The target is the flagellar protein FliT from Rhodocyclales: MLTPEICAAMYQCYASMLTAAQNNDLEALSAHEHTLAQLRMRAVEQHTPIELNRESIETMQAQIARMLEIDAQILEYVGPLLEETRKLLSGSVKDRAVRNAYRSAEF

The starting binder is an antibody Fv: VH: QVQLVQSGGGLVKPGGSLRLSCAASGFTFSVYEMSWIRQAPGKGLEWVSDIFQFPNLKEYADFVKGRLTISRDNVKNSMYLHMNSLRVEDTAVYYCARLHSPYDVWGQGTLVTVSA VL: EIVMTQSPGTLSLSPGETATLSCRASQMVDPTYLAWYQQRRGQAPRLLIYGASRRATDTPDRFRGSGSGTDFILTISRLEPEDFAVYYCQYYSGLTYTFGQGTKLEIK

In silico complex, binder last:
């Protein structure tokens, strides 16, 4: 389950990735992608009962929307090289997890 | 060169305290998840604790919760394990390690001996 | 909680032989997060295999990882003297950082 803590951590990873992309820092981009994968796995493995209030859900929705904006900006800076790196590292948690969460929030 | 250099071990009595240090160089420490792993004499590897680069998310193995505290200082490129209320069964070599897909960089190990 | 069980505990072989080391997970795991480490006496562990089957930097091609689901194998062909060491498998994920108990590969 995606919790406010995990969502905030993923958001911070995306913000750091934007800085890394602006500086063409492929090491940092790779490190953050692996961190996002670990955060996703933590969310899947946690079975904490849901007691989220509306304010927490709205905060998470804003963070997800901002992560999607950051993803688009990252592609602008490092597009072809970043795509090659993602293929070589296999699997990108940010693309699937963010899009799935965003689709769920659009209802 | 990518390396982790450890310090701070030694001999203490049961109930005592130690602080282990792990200093990173040759890579951007602040973007990596880090762990402590221990190995008792003649025994296997045992995960102790983990810390993310932010927002300072931490995890501990069940056997050490309440006695050990993991921390990091991204300005000093260092990670720490604050050990309190030490027991004889905590006697081990303690390794720090960088987690990047698996543990791809390891410190040299620091011996902690807890003996009356 | 996922438990990783290695077998055998000790394997006695001669240089030039082939070693087969087993690692079994207590439930199905994603091989992306399955790794093998080598530890020579008196040294820190080093990464050998990641993603169940991919060799880490400087891992000789005589080391081969395989398996899926719950059963994983490390095969070491044409054993060299430096290969006689302890081997650990590990599964790692957001809340799981479990090592197997190790297999000691010793010279016969």

Binder residues carry H: or L: for the heavy or light chain, numbered sequentially along each; residues without a prefix are the target's. Every structure and binding effect here is computed, not measured.

The site is largely helical. The heavy chain covers Q12, C13 and much of the stretch from E27 to R42, while the light chain, mainly through CDR-L3, meets Q38, M41, R42 and E45. Each step edits the incumbent, the best design so far.

## Step 1: L:94 and L:95

With G to Y at position L:94 and L to Y at position L:95, the binder is expected to bind less tightly. The backbone of L:G94 hydrogen-bonds to Q38 and R42, whereas L:Y94 bonds only to R42. L:Y95 reaches Q46 but loses the backbone bond to E45. Two bulky rings may keep CDR-L3 from lying close to the helix.

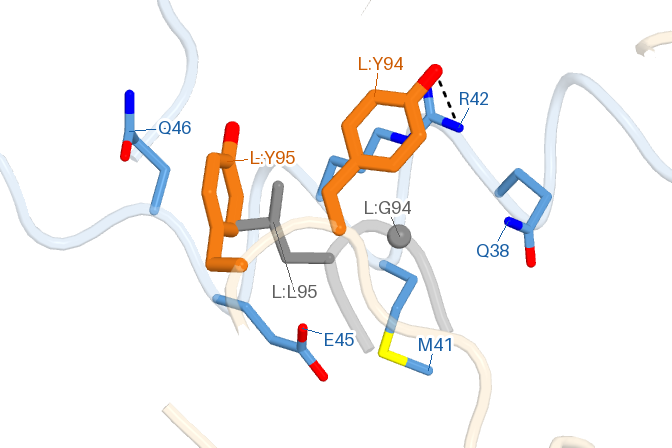
Tyrosines at L:94 and L:95 near Q38, R42, E45 and Q46, with old side chains gray, new ones orange and target residues blue. The close-ups each come from a single predicted structure, whose polar contacts are dashed; the text counts only contacts that most of the models share.

## Step 2: H:53 and L:95

With Q to H at position H:53 and L to T at position L:95, predicted affinity falls. The binder adopts another pose: H:53 trades its hydrogen bond with T35 for contact with L2, and L:95 leaves R42 and E45 for E106. Either edit could have unsettled the original fit.

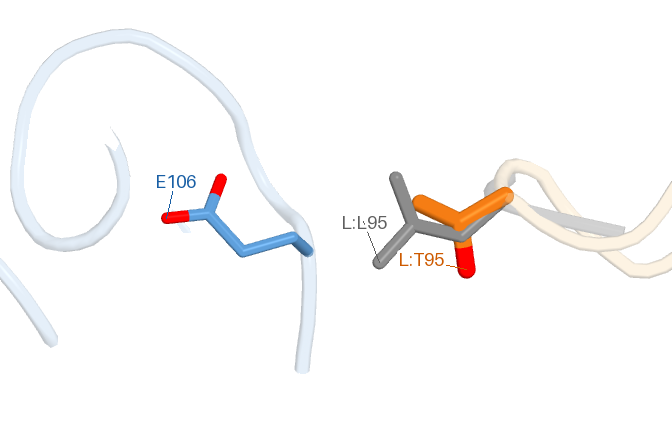
L to T at position L:95 beside E106, with the old binder laid onto the new pose.

## Step 3: H:55 and L:95

With P to G at position H:55 and L to F at position L:95, the binder's modelled hold tightens, and both edits carry forward. L:F95 keeps leucine's contacts with R42 and E45, perhaps covering their side chains better with its flat ring.

Neither residue at H:55 steadily touches the target, but glycine may let CDR-H2 settle: H:D50 gains a salt bridge to R42, H:F54 reaches H32, and H:N56 bonds to Q12. L:S93 loses its bond to E45. Neither edit can claim the gain alone.

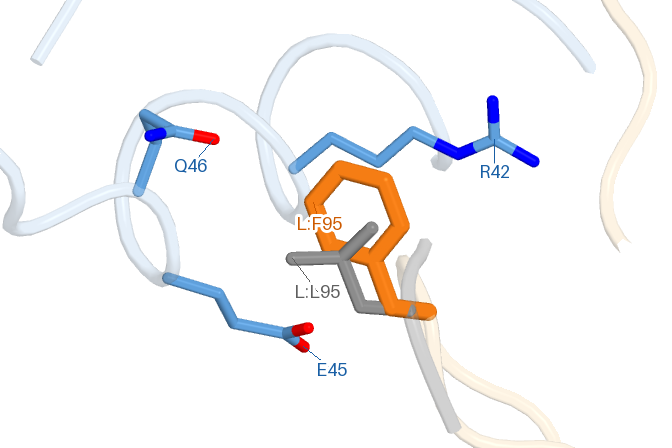
L to F at position L:95, with R42, E45 and Q46.

## Step 4: H:100 and L:95

Engineered into the incumbent, H to Y at position H:100 and F to M at position L:95 are predicted to loosen binding. H:Y100 keeps histidine's contacts with S30 and H34 and adds A31, while L:M95 keeps phenylalanine's partners. Elsewhere, L:Y92 leaves H34, but H:E33 pairs with R42 and L:S93 bonds to E45. The contacts do not readily explain the decline.

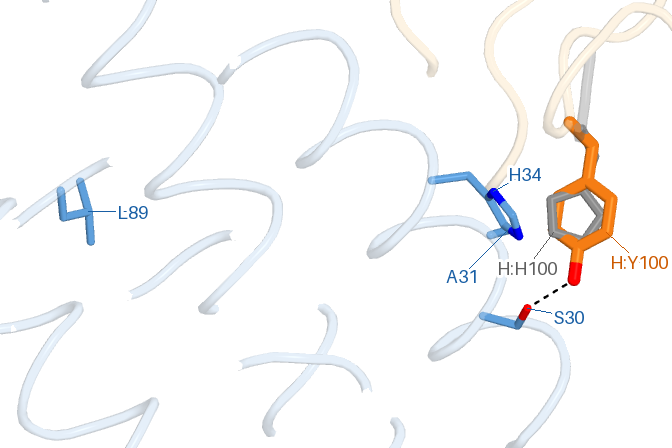
H to Y at position H:100, with S30, A31, H34 and L89.

## Step 5: H:28 and L:95

With T to I at position H:28 and F to Y at position L:95, the modelled binder holds the target less firmly. The pose changes, putting H:I28 against L52 and L:Y95 against A37. H:T28 hydrogen-bonds to E27 through both backbone and side chain, so removing its hydroxyl may weaken an anchor, though the added hydroxyl at L:95 could also matter.

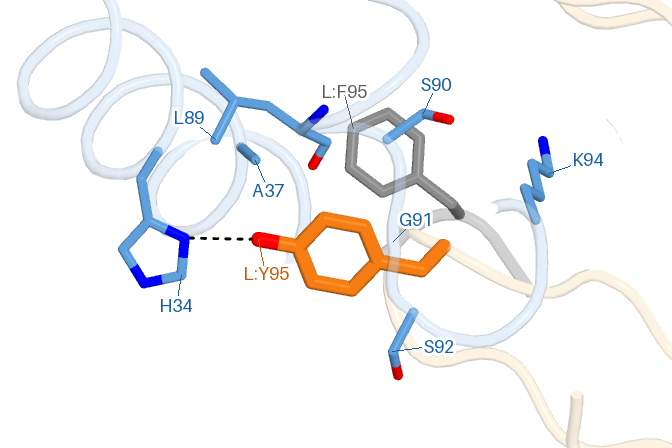
F to Y at position L:95 near H34, A37 and L89, with the old binder laid onto the new pose.

## Step 6: H:59 and L:33

The binder bearing E to H at position H:59 and Y to E at position L:33 is predicted to engage the target less tightly than the incumbent. H:H59 bonds to R42, which glutamate only grazes, and H:E33 pairs with R42 too. However, L:E33 just brushes M41, and L:Y92 leaves H34. Although L:Y33 makes little contact, its ring may support neighboring residues.

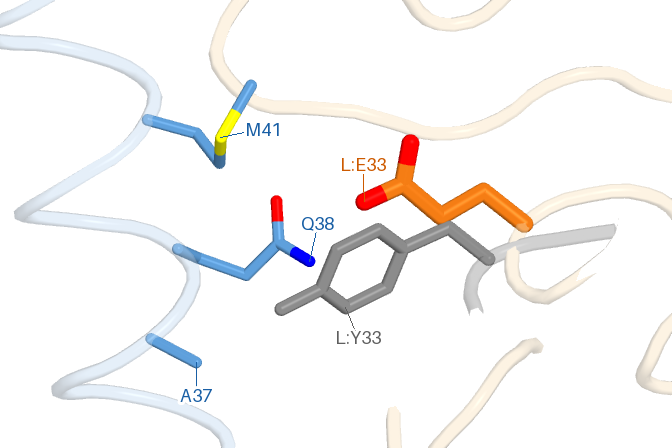
Y to E at position L:33, with A37, Q38 and M41.

## Step 7: H:56 and L:50

With N to Y at position H:56 and Y to E at position L:50, the binder is expected to bind far less tightly. No reliable pose emerges, so the cause is uncertain. The edits replace an amide that bonds to Q12 and put a charge at a framework position with no steady target contact.

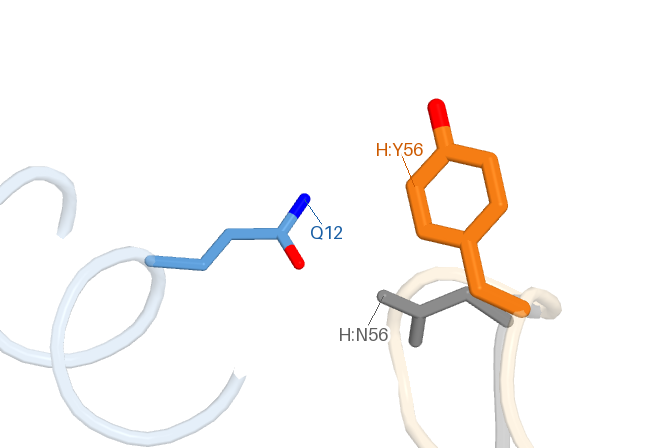
N to Y at position H:56 beside Q12, with the variant laid onto the earlier design's pose.

## Step 8: H:58 and L:95

With K to I at position H:58 and F to L at position L:95, predicted affinity drops. H:58 makes no steady contact in either form. L:L95 retains R42 and E45 and adds Q46, and L:S93 regains its bond to E45. The contacts offer no clear cause; the result fits a preference for phenylalanine, but H:58 may act indirectly.

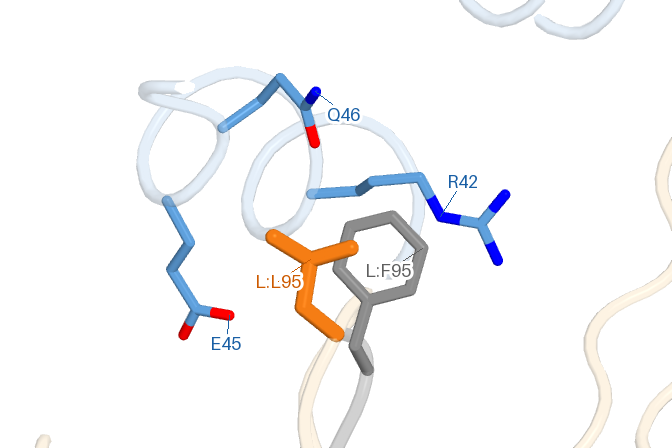
F to L at position L:95, with R42, E45 and Q46.

## Step 9: H:28 and H:57

With T to R at position H:28 and L to Y at position H:57, the modelled hold loosens sharply. H:R28 exchanges threonine's bonds to E27 for a salt bridge with D25. H:Y57 extends beyond leucine's E5 and A9 to I6, L39 and R42, while H:V31 loses A31. The new contacts may come at the cost of seating CDR-H1 properly.

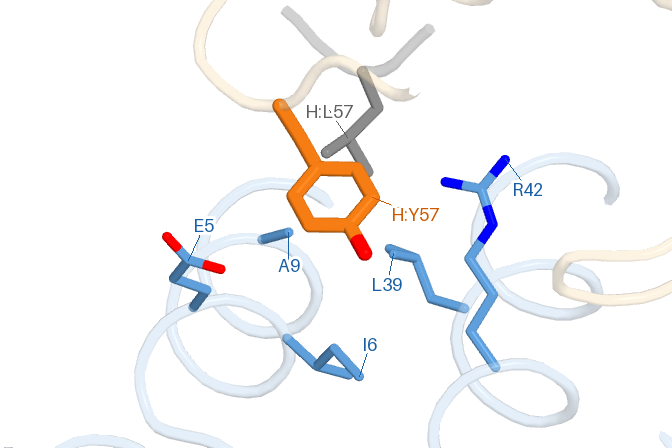
L to Y at position H:57, with E5, I6, A9, L39 and R42.

## Step 10: L:92 and L:95

Introduced together, Y to F at position L:92 and F to L at position L:95 are predicted to weaken binding. L:F92 keeps Q38 but loses H34, and L:L95 packs against E45 without R42 or the backbone bond. H:H100 gains a bond to H34, apparently too little to offset the thinner CDR-L3 contact.

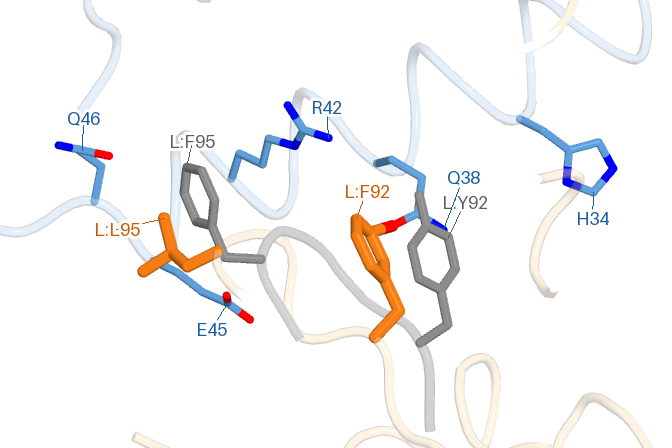
Y to F at position L:92 and F to L at position L:95, with H34, Q38, R42, E45 and Q46.

## Step 11: L:33 and L:94

With Y to R at position L:33 and G to I at position L:94, the binder is expected to hold the target far less firmly. The prediction settles on no dependable pose. A branched side chain may obstruct the backbone approach of L:94 to Q38 and R42, consistent with step 1, though arginine at L:33 could also be responsible.

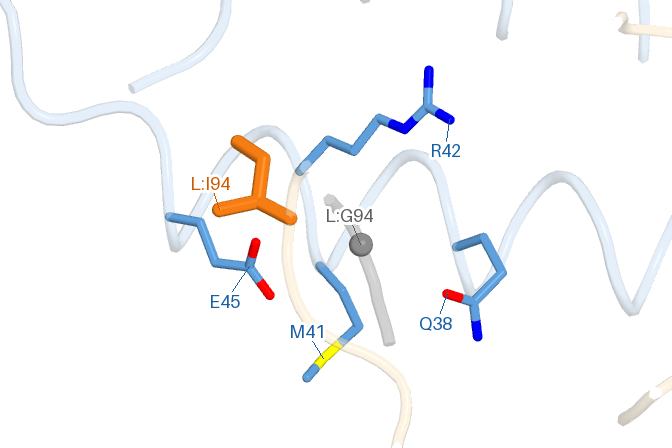
G to I at position L:94 near Q38, M41, R42 and E45, with the variant laid onto the earlier design's pose.

## Step 12: H:31 and L:50

The binder bearing V to T at position H:31 and Y to F at position L:50 is predicted to engage far less tightly than the incumbent. H:V31 rests on A28, A31 and H32; threonine keeps only H32, and H:F54 loses that residue. A hydroxyl probably suits the two alanine methyls poorly. L:50 still lacks steady contact, but an indirect effect remains possible.

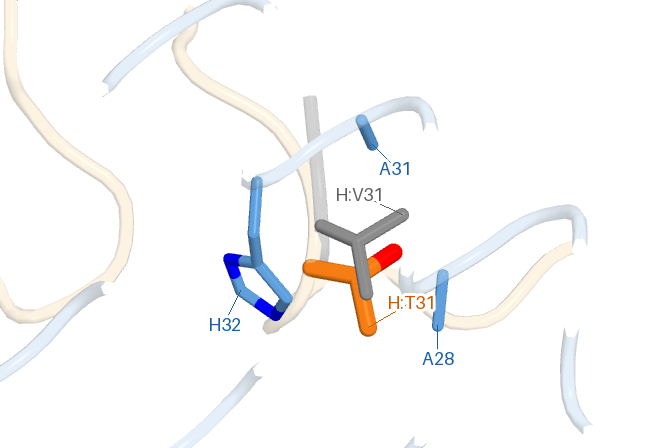
V to T at position H:31, with A28, A31 and H32.

## Step 13: H:32 and H:54

With Y to G at position H:32 and F to Y at position H:54, the binder is expected to bind much less tightly. No trustworthy pose remains to inspect. Glycine removes a ring that covers A31 and hydrogen-bonds to E27, while tyrosine may crowd the spot where H:F54 meets Q12, C13, S16 and H32.

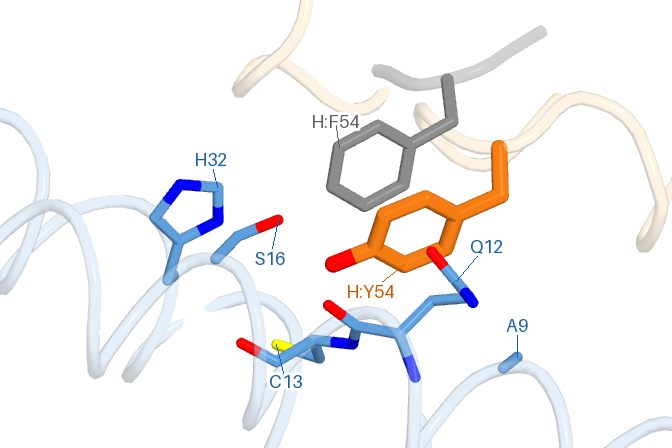
F to Y at position H:54, with A9, Q12, C13, S16 and H32.

## Step 14: H:33 and H:54

With E to S at position H:33 and F to V at position H:54, predicted affinity rises, and both edits join the incumbent. H:E33 only skims R42, whereas the short H:S33 hydrogen-bonds to T35. H:V54 gives up S16 and H32, keeps Q12 and C13, and gains A9.

Q12 now bonds to the backbone of H:G55 instead of H:N56, H:F52 gains Q38, and the backbone of L:S93 bonds to Q38. Together, the smaller side chains may let the loops sit closer.

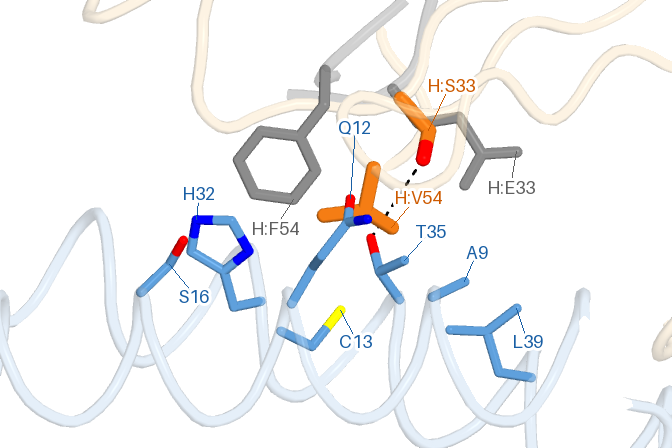
E to S at position H:33 and F to V at position H:54, with A9, Q12, C13, H32 and T35.

## Step 15: H:50 and L:54

Added to the incumbent, D to Y at position H:50 and R to Y at position L:54 are predicted to loosen binding. The salt bridge from H:D50 to R42 disappears, and H:Y50 bonds to R66 in a different pose. L:54 has no steady contact either way, making the lost charge pair the likelier cause.

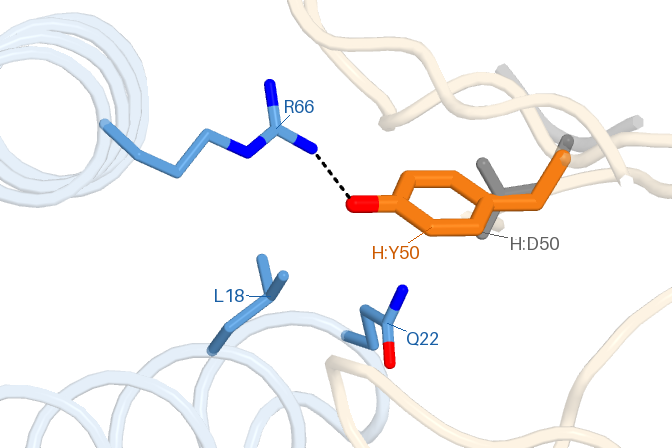
D to Y at position H:50 near L18, Q22 and R66, with the old binder laid onto the new pose.

## What the target wants

The best design comes from step 14 and differs from the start by H:S33, H:V54, H:G55 and L:F95. It is predicted to bind far better than the start, with a confidently modelled interface.

Its sequence is: VH: QVQLVQSGGGLVKPGGSLRLSCAASGFTFSVYSMSWIRQAPGKGLEWVSDIFQVGNLKEYADFVKGRLTISRDNVKNSMYLHMNSLRVEDTAVYYCARLHSPYDVWGQGTLVTVSA VL: EIVMTQSPGTLSLSPGETATLSCRASQMVDPTYLAWYQQRRGQAPRLLIYGASRRATDTPDRFRGSGSGTDFILTISRLEPEDFAVYYCQYYSGFTYTFGQGTKLEIK

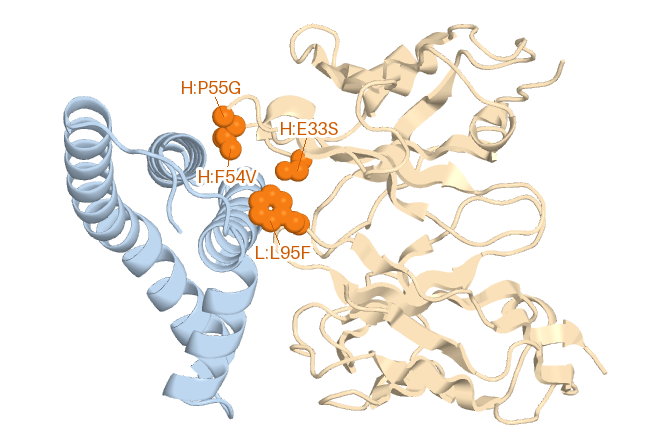
The final complex, with the target pale blue, the binder pale orange and side chains that differ from the start as orange spheres.

Because edits come in pairs, individual preferences are inferences. In CDR-H1, the predictions favor hydroxyls at H:T28 and H:Y32 for E27, nonpolar H:V31 over the alanines, and small, polar H:S33 for T35. In CDR-H2, they favor H:Q53 bonding to H32 and T35, compact H:V54 and flexible H:G55 near Q12, and H:L57 against A9. H:H100 and H:S101 supply polar partners for S30 and H34.

R42 is a hub, with a negative charge from H:D50, ring packing from H:F52 and L:F95, and a hydrogen bond from L:Y97. Glycine at L:94 lets the backbone meet Q38, R42 and E45.

The predictions argue against bulk at L:94, replacing phenylalanine at L:95, stripping away the partners of E27, and adding a polar group over the alanines. They also caution against large side chains chosen merely for reach: here, extra contacts often accompany weaker predicted binding.